Mutating a minibinder against alkylmercury lyase

The target is bacterial alkylmercury lyase.

Target sequence: MQSLNLSEIATTLKEGLRESLFPDKIGLFHPLLRLLAKGSPVALGQIAATLHLFPSDVAAALGMLRNVEFDQDGNIVGAGITLNPTRHRFEVNGRKLFTWCAMDTLIFPMILNQTARVASTCPATGITVRLTVTPGGVEHLEPADAVVSLPKLSETCCDVRANFCNQVHFFSSSDAASAWLSERPGATLLSIQEAWRIGSILVSSLFRSDLEIGGTLECC

Starting binder: NDDISDEEFLEIYKKFAKILKEKFGVSSSSLFDFYVKNGFSKKQAEIFVYAFARKNFIKFGLRPFSKKLEREIAKVIKEFVEEYQ

Computed backbone of the complex, before any changes:
Amino acid sequence: MQSLNLSEIATTLKEGLRESLFPDKIGLFHPLLRLLAKGSPVALGQIAATLHLFPSDVAAALGMLRNVEFDQDGNIVGAGITLNPTRHRFEVNGRKLFTWCAMDTLIFPMILNQTARVASTCPATGITVRLTVTPGGVEHLEPADAVVSLPKLSETCCDVRANFCNQVHFFSSSDAASAWLSERPGATLLSIQEAWRIGSILVSSLFRSDLEIGGTLECC
Amino acid sequence: NDDISDEEFLEIYKKFAKILKEKFGVSSSSLFDFYVKNGFSKKQAEIFVYAFARKNFIKFGLRPFSKKLEREIAKVIKEFVEEYQ
């Protein structure tokens, strides 16, 4: 039996994620990610100053991003990296942050060119999966048999958190994931190596600085 | 209270957007530049772009704008719609 075709999985994810993360012509997700990694809420004016854009243009682009998290003052606190607690702890540059999903913890160190310490609770066992993620790979994985789940790879693009992120977990083992998997036809389990490899393909094809940024789609 | 409901704002925005499409067509450039090119003041253009952002924020259940800015946006697009009725 042949293992998963990682390039096909990456291609399917690229198409779905492009519409959810890059619906605007500015490509706000990249600068938001870098600013959030600094560990503080990001003001709209800060983004505008960084990109040399009018605040209203930044606001319009933010209005195209469905899942952006805001605090009570209207500052951004989450877009992939989040200041709001999730099960996915993501420590980078001494800053204790969180991510929306397990794949984020594998992808963002490459984008940030930073090493991250990751701790994520397996939803089945409560065991904390721990790993160090560098721009070049994964180290110190515990438990050694931990896996990553992916939901069925469909063209659902409107709500990346509901349809993708909230189903992308670290599980302490394949056995730990079996009950979860049995309830979700079409879902896939990846080894950490496979998941990291998919992340590296996505970084080279979706998160490049020169990537074509798509316009508005009728997905939502 | 000068606040309008999200539903009222979306209704006003729908009328606003319809008038813009009928009179000025659709933009292939930034919304701000589109409005200025079509003769709106820079202040009006800025608020019109904020209105686009606000209707999407409502659609997604988000509320990043202050109530003061929300009222200003609503006032400006209401006045536009009334002028073109």

All structures here, and all verdicts on whether a mutation strengthens, weakens or preserves binding, are computed rather than measured.

Trial 1. Binder F60, in helix 3, rests against target M64, L65 and R66. F60->K: keep or toss, going by predicted binding?

Prediction: Keep; modelled binding improves, and this variant becomes the running best. The lysine still meets target R66 and hydrogen-bonds to the target's G63 backbone, while binder N56 loses its bond there. The exposed backbone probably suits a hydrogen-bond donor better than a nonpolar ring.

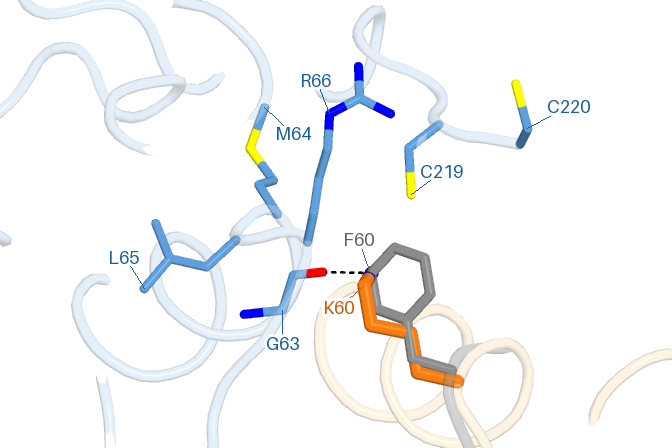
F60->K, with the old side chain gray, the new one orange, and target residues, including G63, M64, L65 and R66, blue. In every panel, a dashed line is a polar contact in that particular model; the description keeps to bonds found in a majority of the models.

Trial 2. Binder S27 lies in a loop, with no lasting target contact. What do you predict S27->G does to complex formation?

Prediction: Complex formation is expected to be essentially unaffected, so S27 stays. Glycine does not engage the target either, which likely explains the indifference.

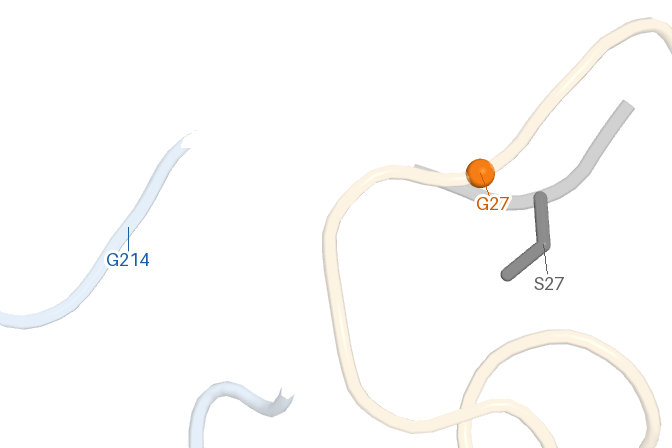
S27->G, shown with target G214.

Trial 3. Binder K59, in helix 3, only grazes target E218. Is the K59->W variant predicted to bind more strongly than the running best?

Prediction: No, it is computed to be about equivalent, and K59 is retained. Tryptophan finds no stable partner, so its extra surface apparently goes unused.

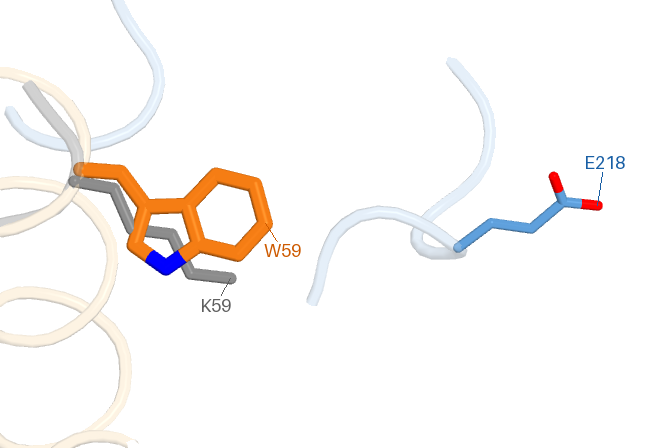
K59->W, shown with target E218.

Trial 4. Binder loop residue P64 sits against target F70. Does P64->Y enhance modelled binding?

Prediction: No, it sharply reduces predicted binding and is dropped. The variant cannot be placed reliably on the target, leaving no contacts to interpret. The loop may need proline's rigidity or compactness beside target F70.

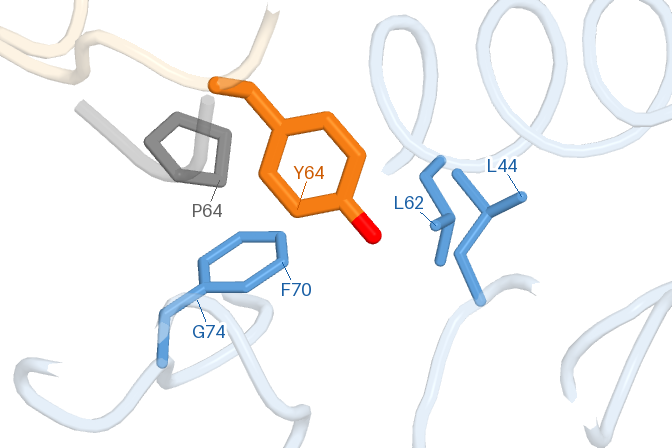
P64->Y, with target L44, L62, F70 and G74.

Trial 5. The binder's L62, in the same loop, also leans on target F70. L62->Q: keep or toss, going by predicted binding?

Prediction: Keep; computed binding improves greatly, and Q62 joins K60 in the running best. Glutamine preserves the contact with target F70 and adds a hydrogen bond to the target's V68 backbone. Binder K60 also gains a bond to the backbone of the target's L62 and settles against target G63. The amide seems to supply a polar link that leucine cannot, without sacrificing packing.

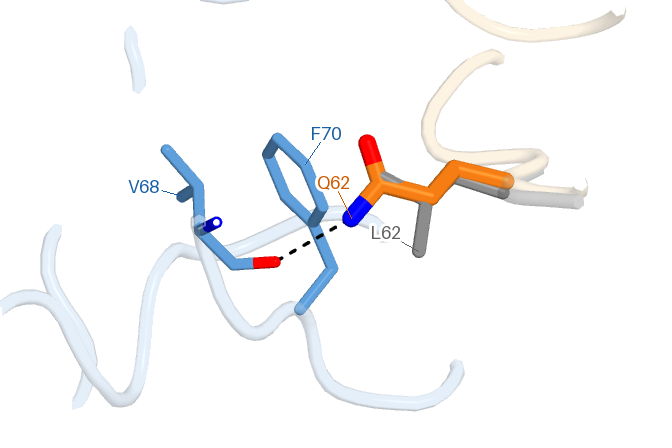
Binder L62->Q, with target V68 and F70.

Trial 6. In helix 3, binder Y50 contacts target P55, S56 and A59, while binder A53 meets target A59 and A60. What do you predict Y50->F with A53->L does to complex formation?

Prediction: Complex formation is expected to be strongly disfavoured, and neither mutation is kept. No trustworthy bound arrangement emerges. Leucine may crowd the target helix, or the tyrosine hydroxyl may be missed; this pair cannot separate the two.

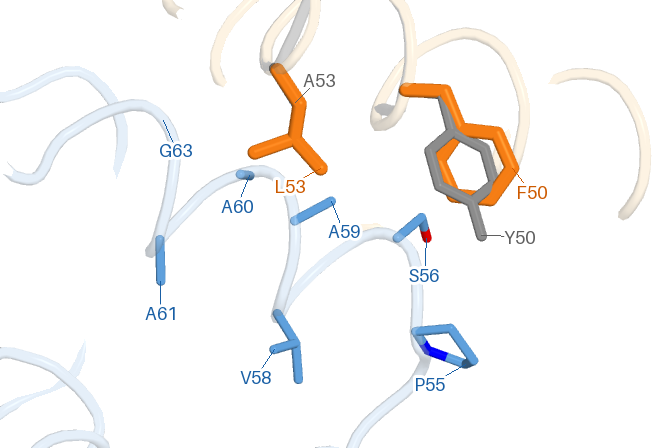
Y50->F and A53->L laid onto the earlier design's pose, with target P55, S56, A59 and A60.

Trial 7. Binder F32, in helix 2, touches target F54, and binder Q62 bonds to the target's V68 backbone while resting on F70. Is the variant with F32->I and Q62->F a stronger predicted binder than the running best?

Prediction: No, it is modelled as weaker and set aside. The binder repositions: I32 touches target F54 and D57 and bonds to D57 through its own backbone, while binder L31 reaches target D57 and binder K42 reaches target F54. Binder F62 still meets target F70, but the bond to target V68 disappears, as does that from binder K60 to target L62. Those losses may outweigh the gains, though neither mutation is tested alone.

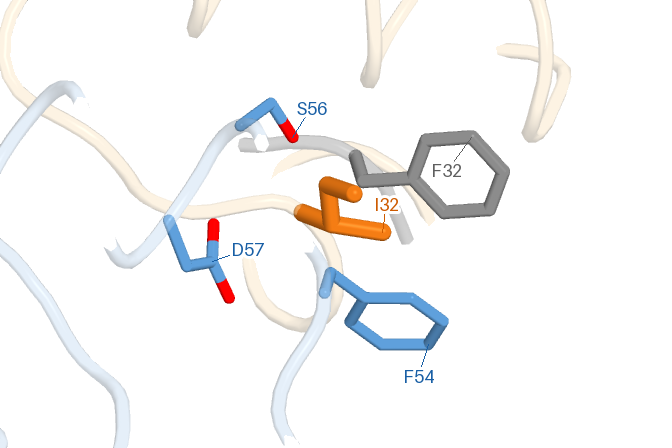
F32->I, with target F54, S56 and D57.

Trial 8. Binder K60 hydrogen-bonds to the backbone of target L62, G63 and L65, and lies against G63 and R66. Does K60->L enhance modelled binding?

Prediction: No, predicted binding falls steeply, so K60 stays. The binder shifts, and leucine merely brushes target G63, L65 and R66. Its inability to donate side-chain hydrogen bonds to backbone carbonyls is the likely cause.

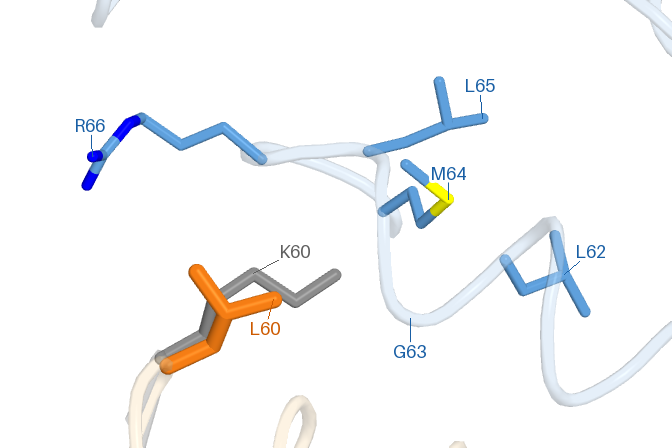
K60->L, with target L62, G63, L65 and R66.

Trial 9. Binder Q62 engages the target's V68 backbone and F70. Q62->W: keep or toss, going by predicted binding?

Prediction: Toss; computed binding worsens. Tryptophan spreads over target R66, N67, V68 and F70 but lacks the backbone bond. Binder K60 loses its bond to target L62 and its packing against G63, binder F57 trades target F70 for A59, and binder P64 picks up target G74. Broader coverage seems a poor substitute for well-placed hydrogen bonds.

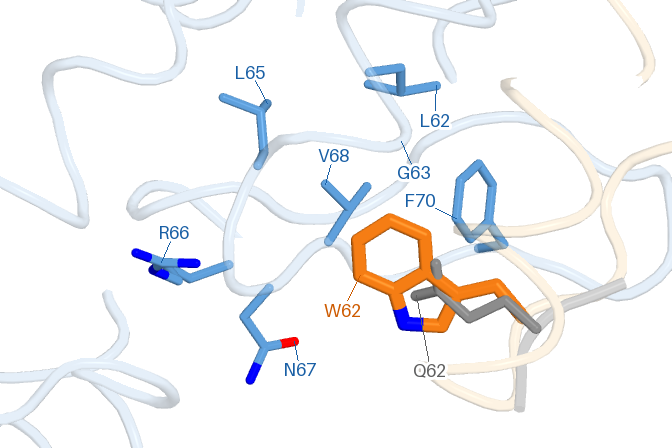
Q62->W, with target R66, N67, V68 and F70.

Trial 10. Binder loop residue S30 skims target I213, and binder F52, in helix 3, rests on target A60 and M64. What do you predict S30->Y with F52->L does to complex formation?

Prediction: Complex formation is expected to change little, and the running best stands. Binder Y30 makes no persistent contact, and L52 hardly reaches target A60. The binder moves, and its F32 backbone bonds to target D57. Either the F52 ring is dispensable or other changes offset its loss.

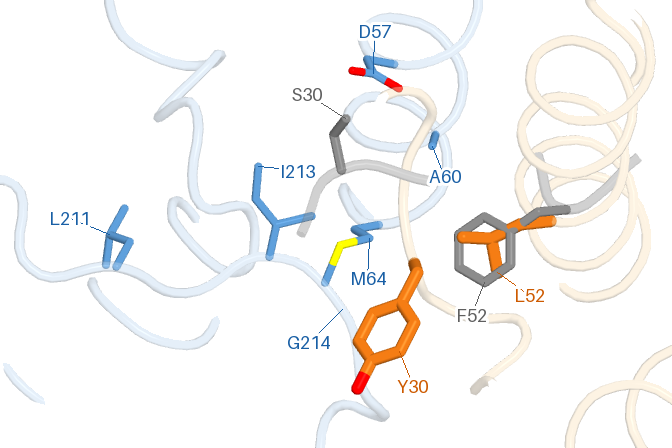
F52->L and S30->Y, with target D57, A60, M64 and I213.

Trial 11. Binder A53 nestles against target A59 and A60. Is the A53->R variant a stronger predicted binder than the running best?

Prediction: No, it is computed to be far weaker and is discarded. Modelling yields no dependable complex. There is probably little room where the helices meet, which would also fit the result for the pair containing A53->L.

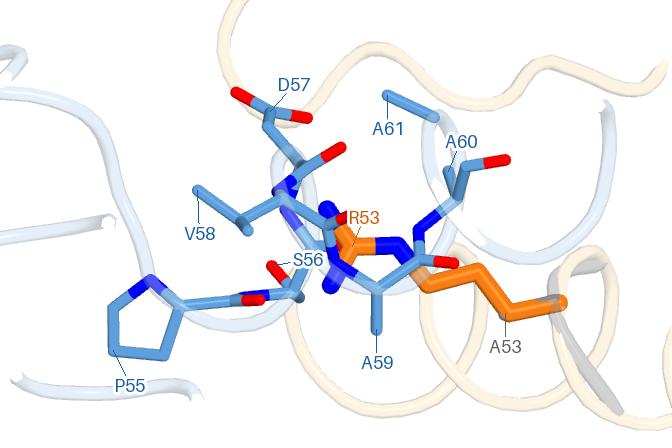
A53->R laid onto the earlier design's pose, with target S56, D57, A59 and A60.

Trial 12. Binder Y50 covers target P55, S56 and A59. Does Y50->N enhance modelled binding?

Prediction: No, it reduces predicted binding, so Y50 remains. Asparagine reaches only target S56, suggesting that a large ring is useful for spanning this part of the target helix.

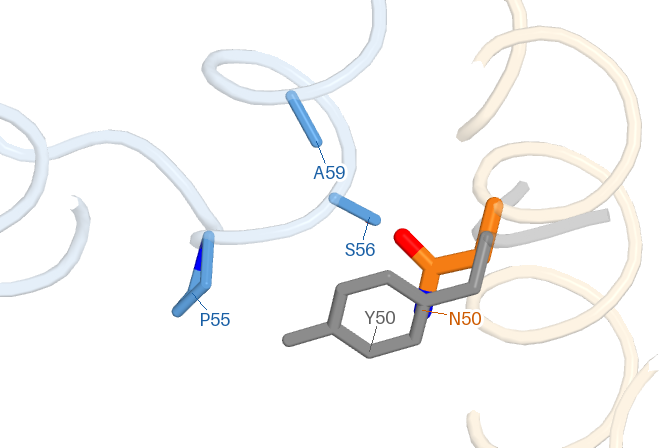
Y50->N, with target P55, S56 and A59.

Trial 13. Binder K60 bonds to the target backbone at L62, G63 and L65 and touches R66. K60->A: keep or toss, going by predicted binding?

Prediction: Toss; modelled binding worsens greatly. Alanine has no stable hold on the target, and the binder shifts, its S30 bonding to target D57. As with leucine, removing the donor at position 60 appears costly.

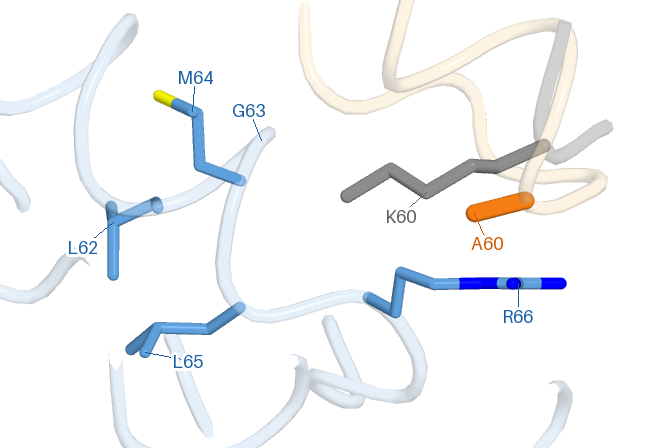
K60->A, with target L62, G63, L65 and R66.

Trial 14. Binder F57, in helix 3, lies against target L62, G63 and F70. What do you predict F57->L does to complex formation?

Prediction: Complex formation is expected to be heavily disfavoured, so F57 stays. The variant's position on the target is uncertain. Leucine, though hydrophobic, may lack the reach and flat face to bridge the target's helix and F70.

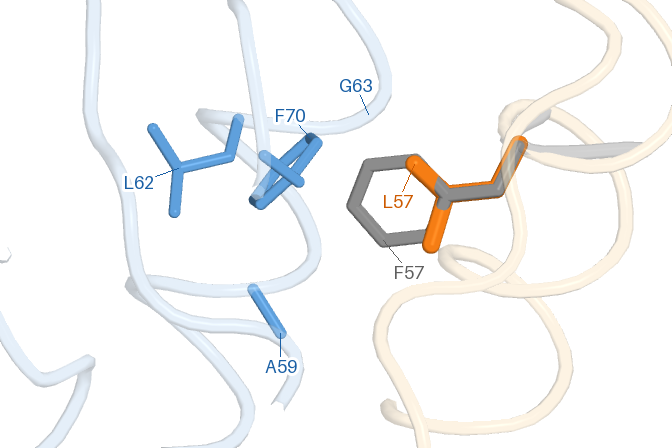
F57->L laid onto the earlier design's pose, with target A59, L62, G63 and F70.

Trial 15. Binder K60 runs alongside target R66 and bonds to the backbone of target L62, G63 and L65. Is the K60->H variant a stronger predicted binder than the running best?

Prediction: No, it is modelled as roughly equivalent, and K60 is retained. In a shifted pose, histidine keeps the bond to target G63 and the contact with R66, while binder Q62 gains a bond to the target's R66 backbone. Hydrogen bonding plausibly distinguishes lysine and histidine from phenylalanine, leucine and alanine here.

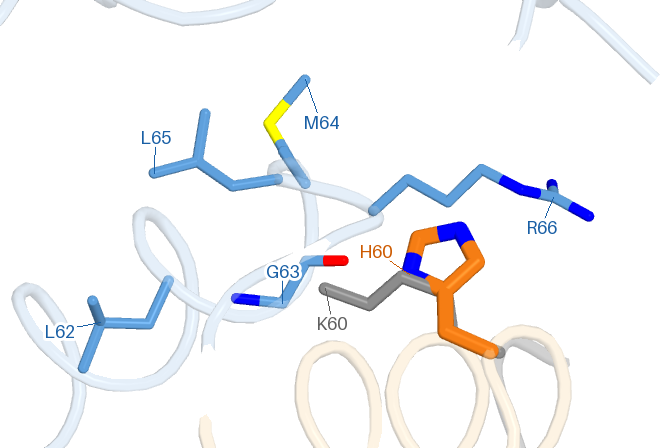
K60->H, with target L62, G63, L65 and R66.

Trial 16. In helix 2, binder F32 touches target F54, while binder D33 has no regular target partner. Does F32->Y with D33->L enhance modelled binding?

Prediction: Yes, it enhances predicted binding, and both mutations enter the running best. The pose adjusts, with Y32 and L33 both against target F54. The Y32 backbone bonds to target D57, which binder L31 now touches. Fuller coverage of F54 may help, as may removing a negative charge near the target's D57, but neither mutation can be credited alone.

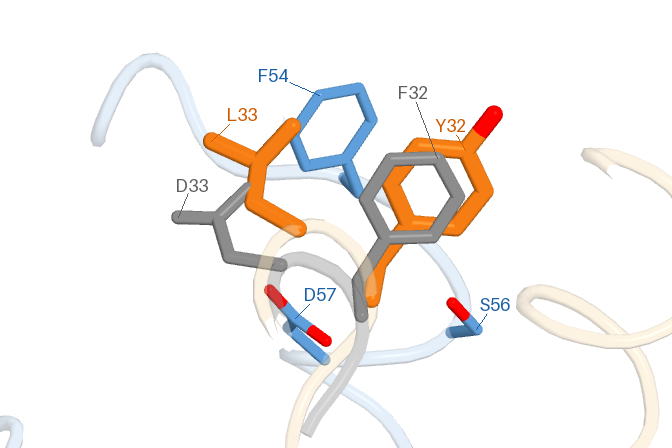
F32->Y and D33->L, with target F54, S56 and D57.

Trial 17. Binder L33 now rests on target F54. L33->K: keep or toss, going by predicted binding?

Prediction: Either. Computed binding is about the same, and L33 stays. Lysine also lies against target F54, presumably using its hydrocarbon stem much as leucine uses its side chain.

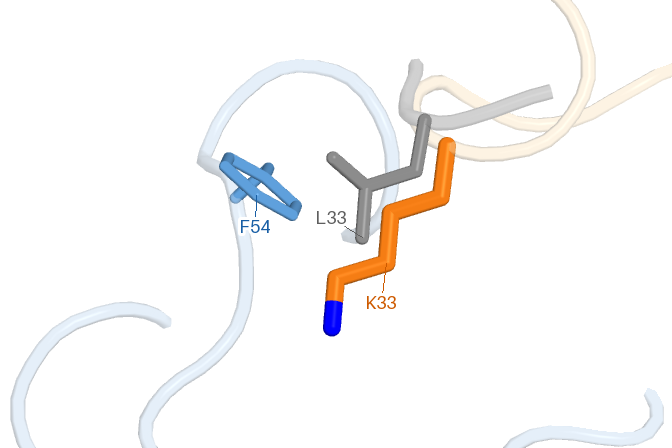
L33->K, with target F54.

The best design overall carries F32->Y, D33->L, F60->K and L62->Q. It is predicted to bind far better than the start, with a confidently modelled interface.

Final binder: NDDISDEEFLEIYKKFAKILKEKFGVSSSSLYLFYVKNGFSKKQAEIFVYAFARKNFIKKGQRPFSKKLEREIAKVIKEFVEEYQ

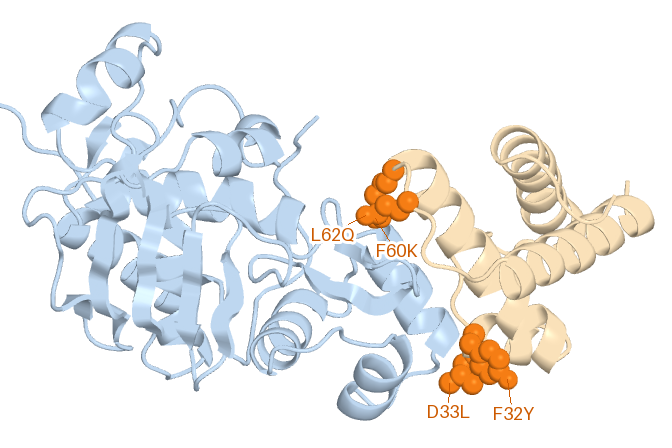
The final complex, with the target pale blue, the binder pale orange, and side chains that differ from the start as orange spheres.

Against this target, the predictions favour a binder that hydrogen-bonds to the target backbone from L62 to V68. That means a donor at binder position 60, lysine or histidine, and glutamine at 62. Beside these, they favour closely fitted packing: aromatic binder Y50 and F57 along the target helix, a small A53 between them, and a compact P64 against target F70. Binder Y32 with leucine or lysine at 33 suits target F54.

The mutations tried at binder positions 27, 30, 52 and 59 make little predicted difference. The predictions argue against nonpolar side chains at 60, aromatic rings or leucine at 62, bulk at 53 or 64, and smaller replacements for the rings at 50 and 57.